Substitutions in a nanobody directed at a bacterial polymerase nucleotidyl transferase domain

The surface covered by the nanobody was a largely helical patch on a bacterial polymerase nucleotidyl transferase domain-containing protein. It consisted mainly of nonpolar and aromatic side chains, bordered by strand and loop residues that included an aspartate, with an arginine projecting from one helix. All structures and outcomes described here were computed rather than measured, with the effect of each sequence change inferred from a model of the complex.

The target sequence was: MFMPDTLTILRELKQLLQTHFHDDIQDVVLFGSQAAGSARKDSDYDVLIILNKDNYDWKYREHICHLIYELEIEYDILIDMHIISTYELAHTLRGAQPIFINAIRQGIYA

The starting nanobody was: QVQLVESGGALVQPGGSLRLSCAASGFTSDIFVARWYRQAPGKEREWVAGMVVIGGWTSYEDSVKGRFTISRDDARNTVYLQMNSLKPEDTAVYYCNVFSDGDYWGQGTQVTVSS

The predicted pose of the binder on its target:
Amino acid sequence: MFMPDTLTILRELKQLLQTHFHDDIQDVVLFGSQAAGSARKDSDYDVLIILNKDNYDWKYREHICHLIYELEIEYDILIDMHIISTYELAHTLRGAQPIFINAIRQGIYA
Amino acid sequence: QVQLVESGGALVQPGGSLRLSCAASGFTSDIFVARWYRQAPGKEREWVAGMVVIGGWTSYEDSVKGRFTISRDDARNTVYLQMNSLKPEDTAVYYCNVFSDGDYWGQGTQVTVSS
């Protein structure tokens, strides 16, 4: 199996999501151990998907999961997916949680 | 010492424009989110607009979309709210809010839209 570098995988994921969801996909950010260069073998890829939508439901999340699954199979990796909108970041208590703040401040952008 | 200072509130006619400023000083951590809130007499304070600073990603309350624009001047560490096509219902005290290592609030600036 060919394994491209982490940034190439991240950009492929962003492109895949944008092909299906267009401008709803604001950005895709890698964080956690894979971003810090401290990942052990078999470590998950912690990925934050930033949406340009005010509201989204479980079906929207499920569609994203299905696309991510295709990449997981292709590269034999596990992606720990997190979703947040620009509205949630700018307005809500959820957007103030350290996991999102730290990912956005310190993560690798697609 | 952290300080937020709002300015630019004024009395204007309907259809007019104003630019509010929020000058930030004394921050040791980078600003993560900048926001504007407003509170009209007898009403609860409402969120108007916000910006996630790193990405420049903006979001707006529905009633101000297309009329108001939040922006930031990195060099001056100042957040702006450009308000166009003002309506009497925009009359309120406008508050700047910033999150960095915690929440910080300005004192408010009065905007009055009246003929």

Residues are numbered sequentially along each chain, without an antibody numbering scheme. Every substitution was made in the nanobody, and each candidate was compared with the working design, the best sequence up to that point.

The first candidate carried G50W. Gly50, in CDR2, only grazed target Ala90. The substitution was predicted to destabilize the complex severely, and no reliable binding geometry emerged. Glycine has no side chain, and the space beside it was probably too small for an indole ring.

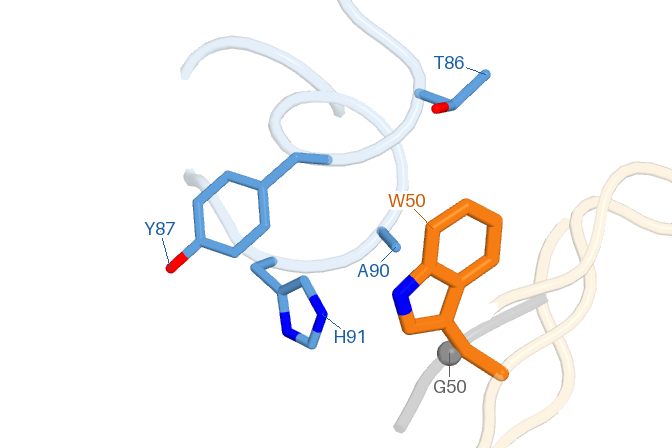
G50W is shown near target Thr86, Tyr87, Ala90 and His91, with the old residue in gray, the new one in orange and target residues in blue. Here and below, any dashes link polar atoms that lie close in one sampled model; the text goes by what most predictions agree on, which may be fewer bonds.

S100A altered a CDR3 serine that made marginal contact with target Arg105. The ranking was essentially unchanged, and Ser100 was kept. Ala100 hydrogen-bonded to Arg105 through its backbone, and nanobody Trp47 gained a hydrogen bond to the backbone of target Ala90. These bonds brought no net gain, and the serine hydroxyl appeared dispensable.

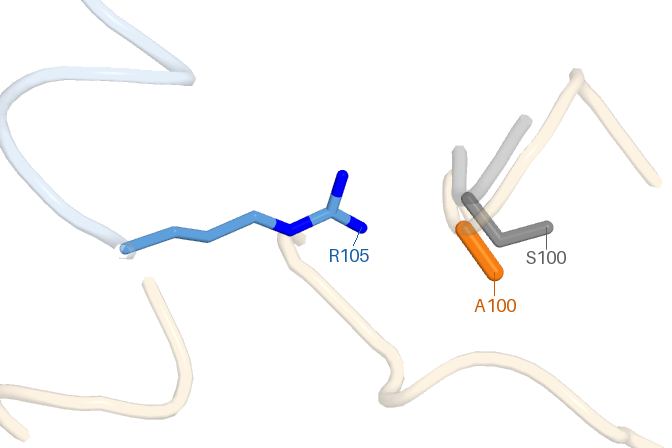
S100A is shown beside target Arg105.

W57K+S100Y changed that serine again, together with CDR2 Trp57, which lay against target Gln26, Ile50, Thr86, Leu89, Ile104 and Tyr109. This candidate ranked far lower and could not be placed on the target with confidence. A thin, charged lysine is a poor replacement for a broad ring on a mostly nonpolar surface, although crowding by Tyr100 may also have contributed.

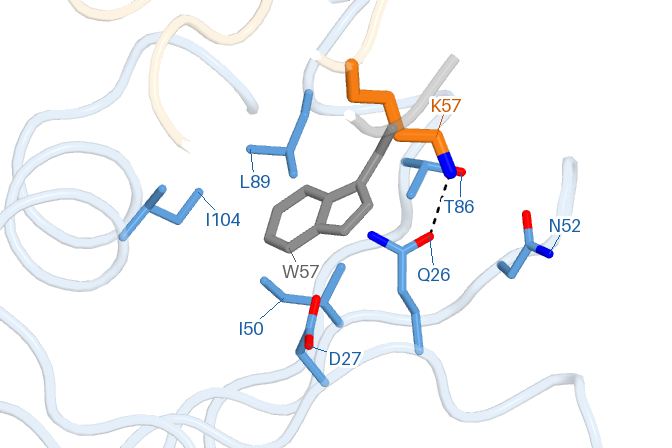
W57K is shown with target Gln26, Ile50, Thr86, Leu89 and Ile104.

In F32Y+G50M, the glycine near target Ala90 was replaced along with CDR1 Phe32, whose ring rested on target Ile101, Ile104 and Arg105. The calculation strongly disfavored the pair and left the orientation of the nanobody uncertain. Methionine may have overfilled position 50, as tryptophan seemed to, and the tyrosine hydroxyl may have been hard to accommodate. This candidate could not separate the two effects.

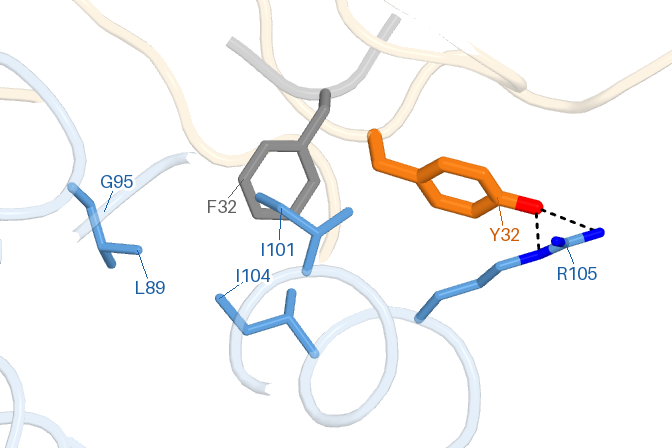
F32Y is shown near target Ile101, Ile104 and Arg105.

I54R+F99Y involved CDR2 Ile54, which packed against target Ile104 and Arg105, and CDR3 Phe99, which touched target Ile101. The modelled interface deteriorated. Arg54 hydrogen-bonded to the backbone of Ile104 and Arg105 and leaned on Ile104 and Tyr109, while Tyr99 retained the contact with Ile101. The new bonds may not have repaid the cost of bringing a positive charge near Arg105, but the hydroxyl at position 99 could also have been responsible.

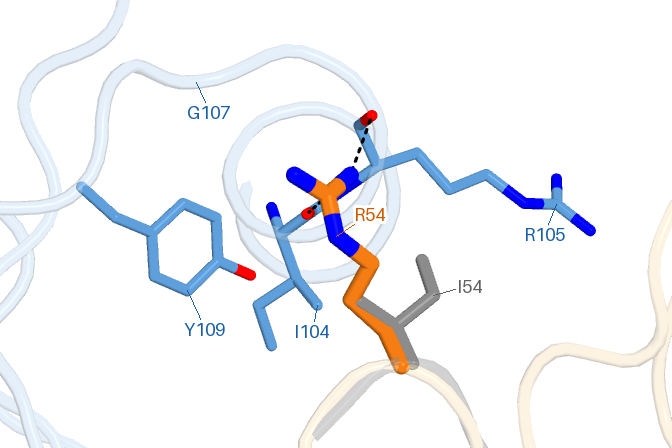
I54R is shown with target Ile104, Arg105 and Tyr109.

F32I placed a branched aliphatic side chain where the phenyl ring had met target Ile101, Ile104 and Arg105. It ranked much lower, with no dependable model of the complex. Since isoleucine is also hydrophobic, the loss suggested that the size and flat shape of the ring mattered.

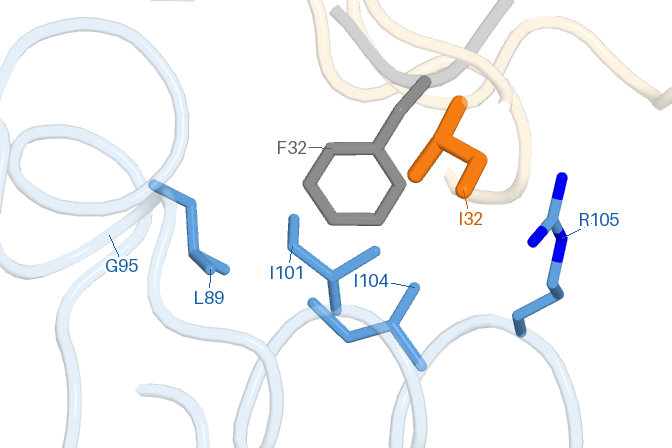
F32I is shown near target Ile101, Ile104 and Arg105.

The next candidate, D30Y, replaced a CDR1 aspartate whose backbone hydrogen-bonded to target Arg105. It was disfavored by the calculation. Tyr30 packed against Arg105 in place of that bond, and nanobody Phe99 picked up a contact with target Ala96. The added packing apparently did not make up for losing the bond and a negative charge near the arginine.

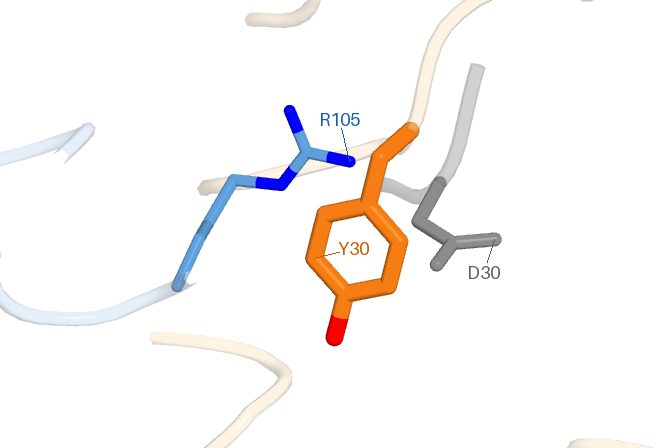
D30Y is shown beside target Arg105.

S59T+G102E combined changes in two loops. CDR2 Ser59 lightly brushed target Asp54, Thr86, Tyr87 and Ala90, whereas CDR3 Gly102 had no consistent contact with the target. The pair was predicted to stabilize the complex and became the working design. Thr59 packed against Thr86 and Tyr87, plausibly because its extra methyl group filled a small gap. Glu102 still made no lasting contact, but an effect through charge or loop conformation remained possible, so the gain belonged to the pair.

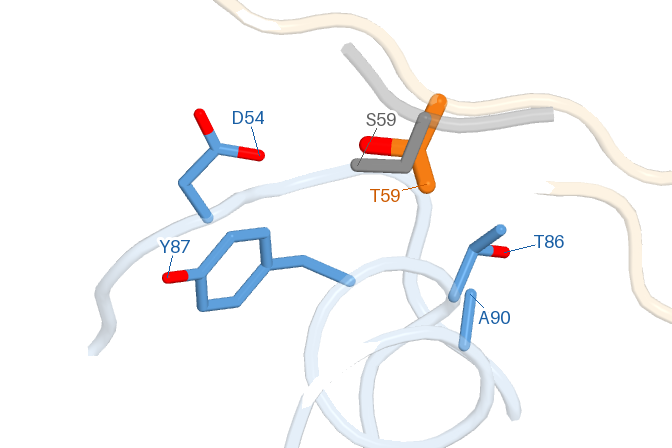
S59T is shown with target Asp54, Thr86, Tyr87 and Ala90.

On this background, V33L lengthened a CDR1 side chain that rested on target Ala90. The modelled interface improved, and Leu33 joined Thr59 and Glu102 in the working design. Leucine kept the contact with Ala90, while nanobody Asp101 formed a new salt bridge to target Arg105. The extra carbon may have given a closer fit over the small alanine and settled CDR3 within reach of the arginine.

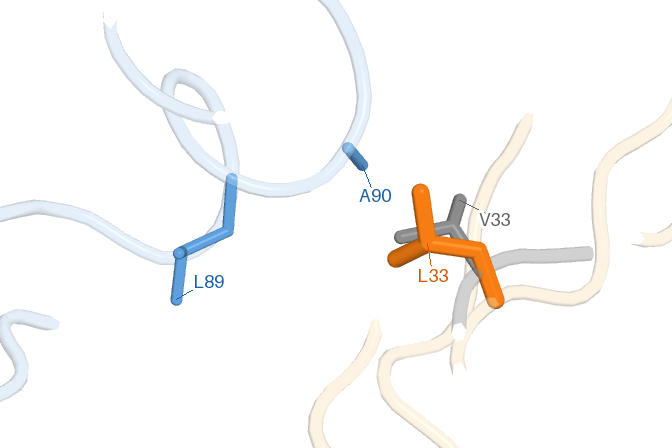
V33L is shown near target Leu89 and Ala90.

F32L returned to the ring that covered target Ile101, Ile104 and Arg105. The calculation disfavored it heavily and gave no trustworthy arrangement of the two proteins. Leucine branches farther from the backbone than isoleucine yet also fared badly, which pointed to the missing ring as the common cause.

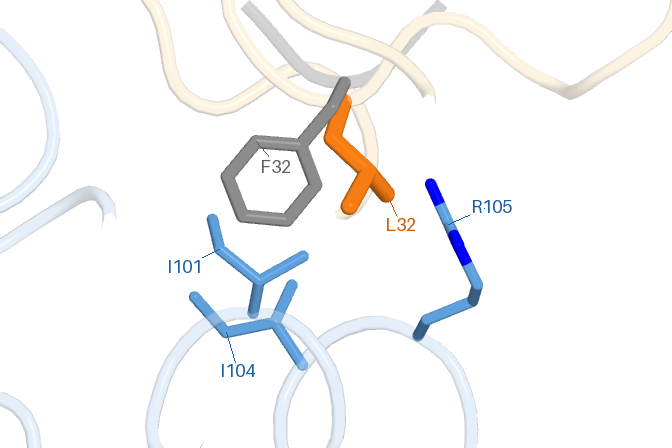
F32L is shown with target Ile101, Ile104 and Arg105.

T58L+D101Y replaced CDR2 Thr58, which was only loosely in touch with target Asn52 and Thr86, and CDR3 Asp101, the salt-bridge partner of target Arg105. The result ranked far below the working design, and its binding mode was unresolved. Tyrosine cannot form the ion pair, which offered one explanation. Leucine might also have disturbed the backbone next to nanobody Trp57 and Thr59.

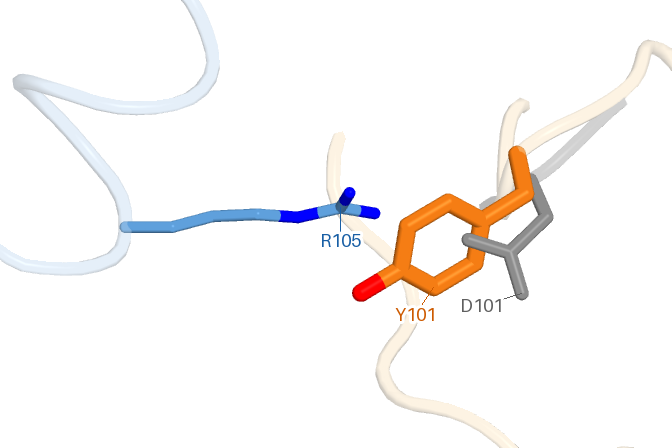
D101Y is shown beside target Arg105, with the variant laid onto the pose of the earlier design.

L33F further enlarged the side chain facing target Ala90. A large destabilization was predicted, and the nanobody no longer had a well-defined placement. The order of preference was thus leucine, valine, then phenylalanine, suggesting a space with room for a little more aliphatic bulk but not for a rigid ring.

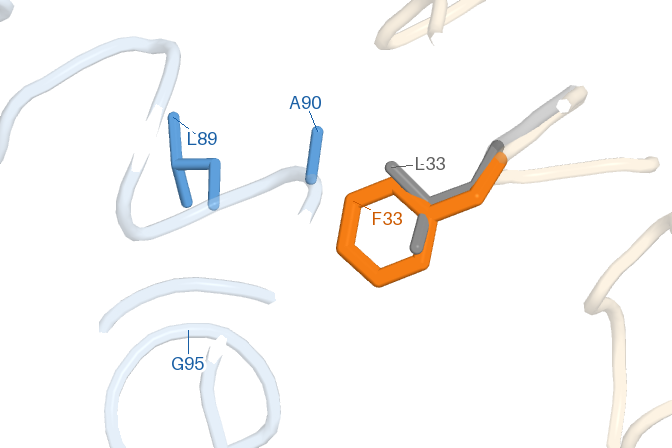
L33F is shown near target Leu89, Ala90 and Gly95.

With F99I, the CDR3 ring that lay on target Ile101 was exchanged for isoleucine. The modelled interface deteriorated sharply, leaving no credible docked structure. The shorter, β-branched side chain may have failed to reach Ile101 or to support the loop as phenylalanine did.

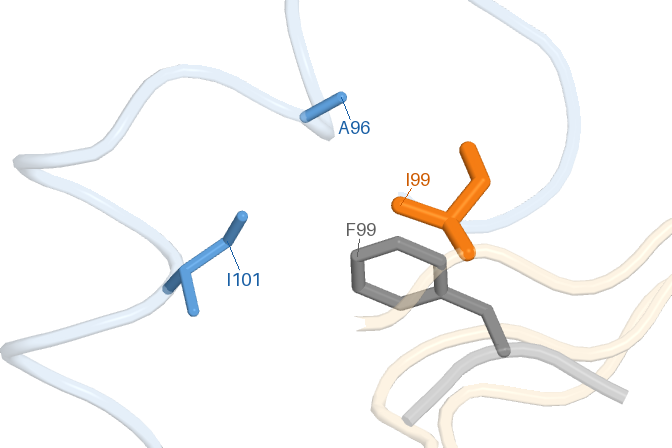
F99I is shown with target Ala96 and Ile101.

F32Y+D101Q altered both the ring on target Ile101, Ile104 and Arg105 and the aspartate paired with Arg105. This combination ranked far lower and yielded no reliable geometry. Glutamine can hydrogen-bond but lacks the charge for a salt bridge. With Tyr32 also present, however, the loss could not be assigned to position 101.

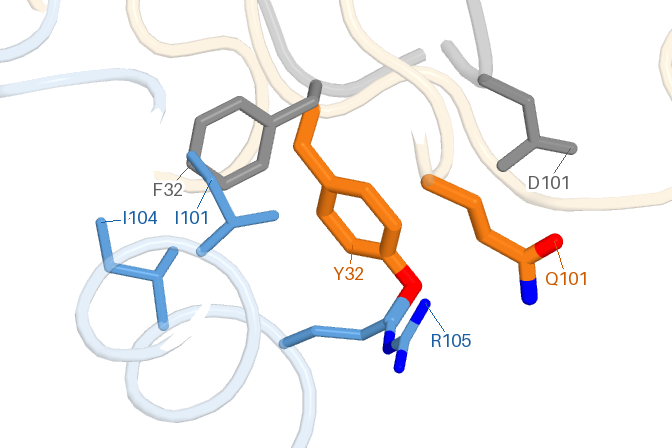
F32Y and D101Q are shown near target Ile101, Ile104 and Arg105.

F32Y was then examined alone, adding just a hydroxyl to the ring against target Ile101, Ile104 and Arg105. It was predicted to destabilize the complex greatly, again without a settled orientation. The hydroxyl probably clashed or was buried without a partner. Tyr32 could therefore have accounted for the losses in both earlier pairs that contained it, leaving the effects of G50M and D101Q unknown.

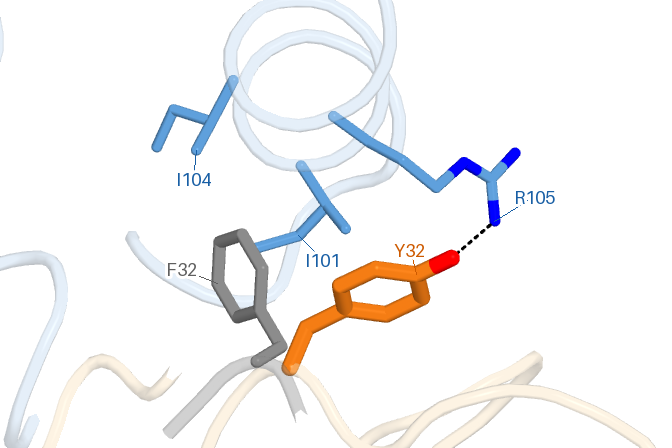
F32Y is shown with target Ile101, Ile104 and Arg105.

F32L+R35L changed the same ring together with CDR1 Arg35, which hydrogen-bonded to the backbone of target Ala90. The calculation strongly disfavored this candidate and could not position it confidently. A leucine side chain cannot donate that hydrogen bond, but F32L was already very damaging alone, so little could be learned about Arg35.

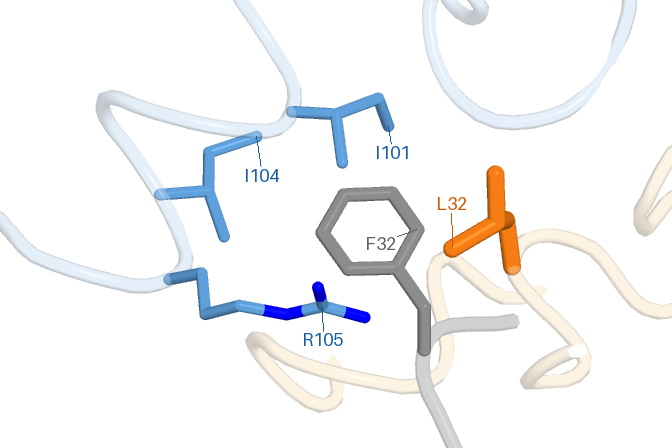
F32L is shown near target Ile101, Ile104 and Arg105.

F99R introduced a charged side chain at the contact between Phe99 and target Ile101. Its ranking fell steeply, and no convincing complex was obtained. Arginine is long enough to reach, but it lacks the nonpolar ring and may have been repelled by target Arg105. Together with F99I, this implied a preference for an aromatic side chain, consistent with Tyr99 having preserved the contact.

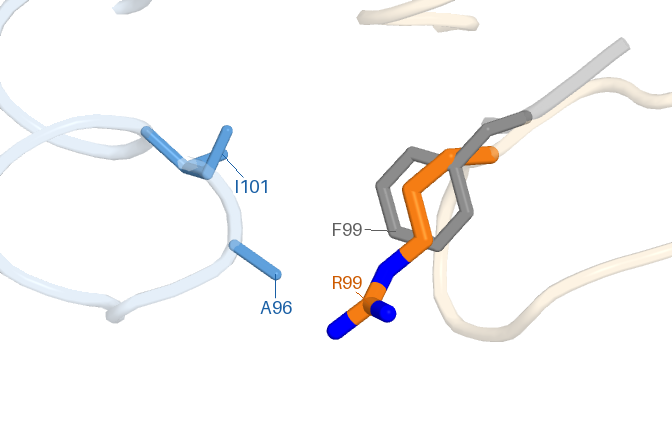
F99R is shown with target Ala96 and Ile101.

F32L+T59S removed the ring from target Ile101, Ile104 and Arg105 and restored serine where Thr59 packed against target Thr86 and Tyr87. The modelled interface deteriorated greatly, and the binding mode became uncertain. F32L was sufficient to explain this, so the reversion did not reveal how much Thr59 contributed.

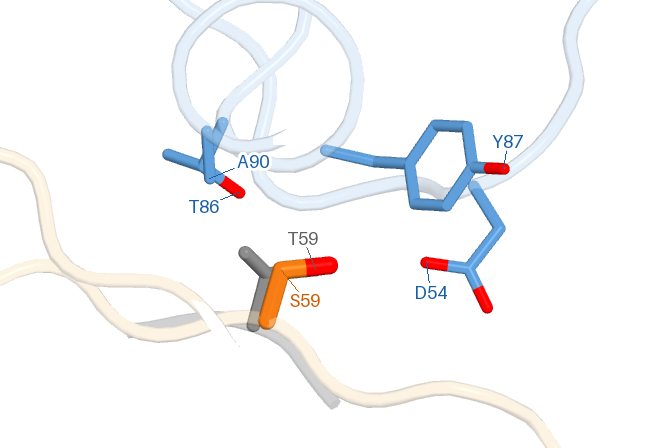
T59S is shown near target Asp54, Thr86, Tyr87 and Ala90.

V52T exchanged a methyl group for a hydroxyl on CDR2 Val52, which lay against target Leu89. The candidate ranked much lower and had no dependable placement. Valine and threonine are nearly identical in shape, so the likely cause was the burial of a polar group in a hydrophobic contact.

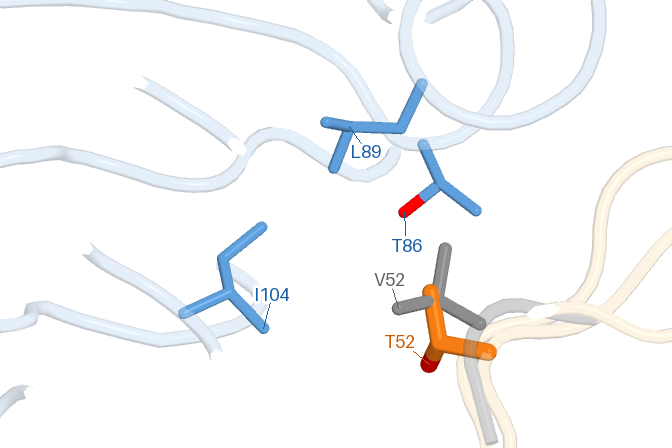
V52T is shown near target Thr86, Leu89 and Ile104, with the variant laid onto the pose of the earlier design.

The best design overall carried V33L+S59T+G102E. It ranked far higher than the starting nanobody, and its interface was predicted with confidence.

Its sequence was: QVQLVESGGALVQPGGSLRLSCAASGFTSDIFLARWYRQAPGKEREWVAGMVVIGGWTTYEDSVKGRFTISRDDARNTVYLQMNSLKPEDTAVYYCNVFSDEDYWGQGTQVTVSS

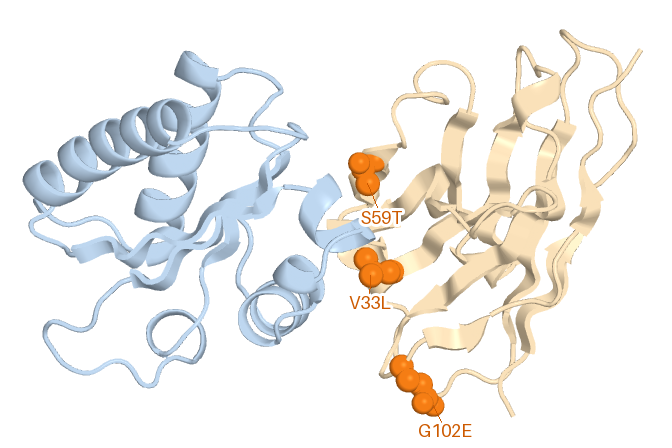
The whole final complex is shown with the target in pale blue, the nanobody in pale orange and the side chains from V33L+S59T+G102E as orange spheres.

For this target, the predictions favored closely fitted nonpolar side chains over the helical patch. The clearest preferences in the nanobody were phenylalanine at position 32, against target Ile101, Ile104 and Arg105; an aromatic ring at 99, against Ile101; valine at 52, against Leu89; and leucine at 33, over Ala90. Broad coverage by Trp57, packing by Ile54 and the fit of Thr59 against target Thr86 and Tyr87 also appeared useful, although these positions were changed only in pairs.

The favored design supplemented this packing with polar contacts. Nanobody Asp101 and the backbone of Ser100 engaged target Arg105, and Arg35 bonded to the backbone of target Ala90. In the nanobody framework, Lys65 paired with target Asp54 despite the nearby like charge of Asp62, and Trp47 covered target Tyr87 and His91; these framework residues were never varied. The predictions argued against large rings at positions 33 and 50, tyrosine at 30, added hydroxyls at 32 and 52, aliphatic replacements for either interface phenylalanine, and arginine at 99.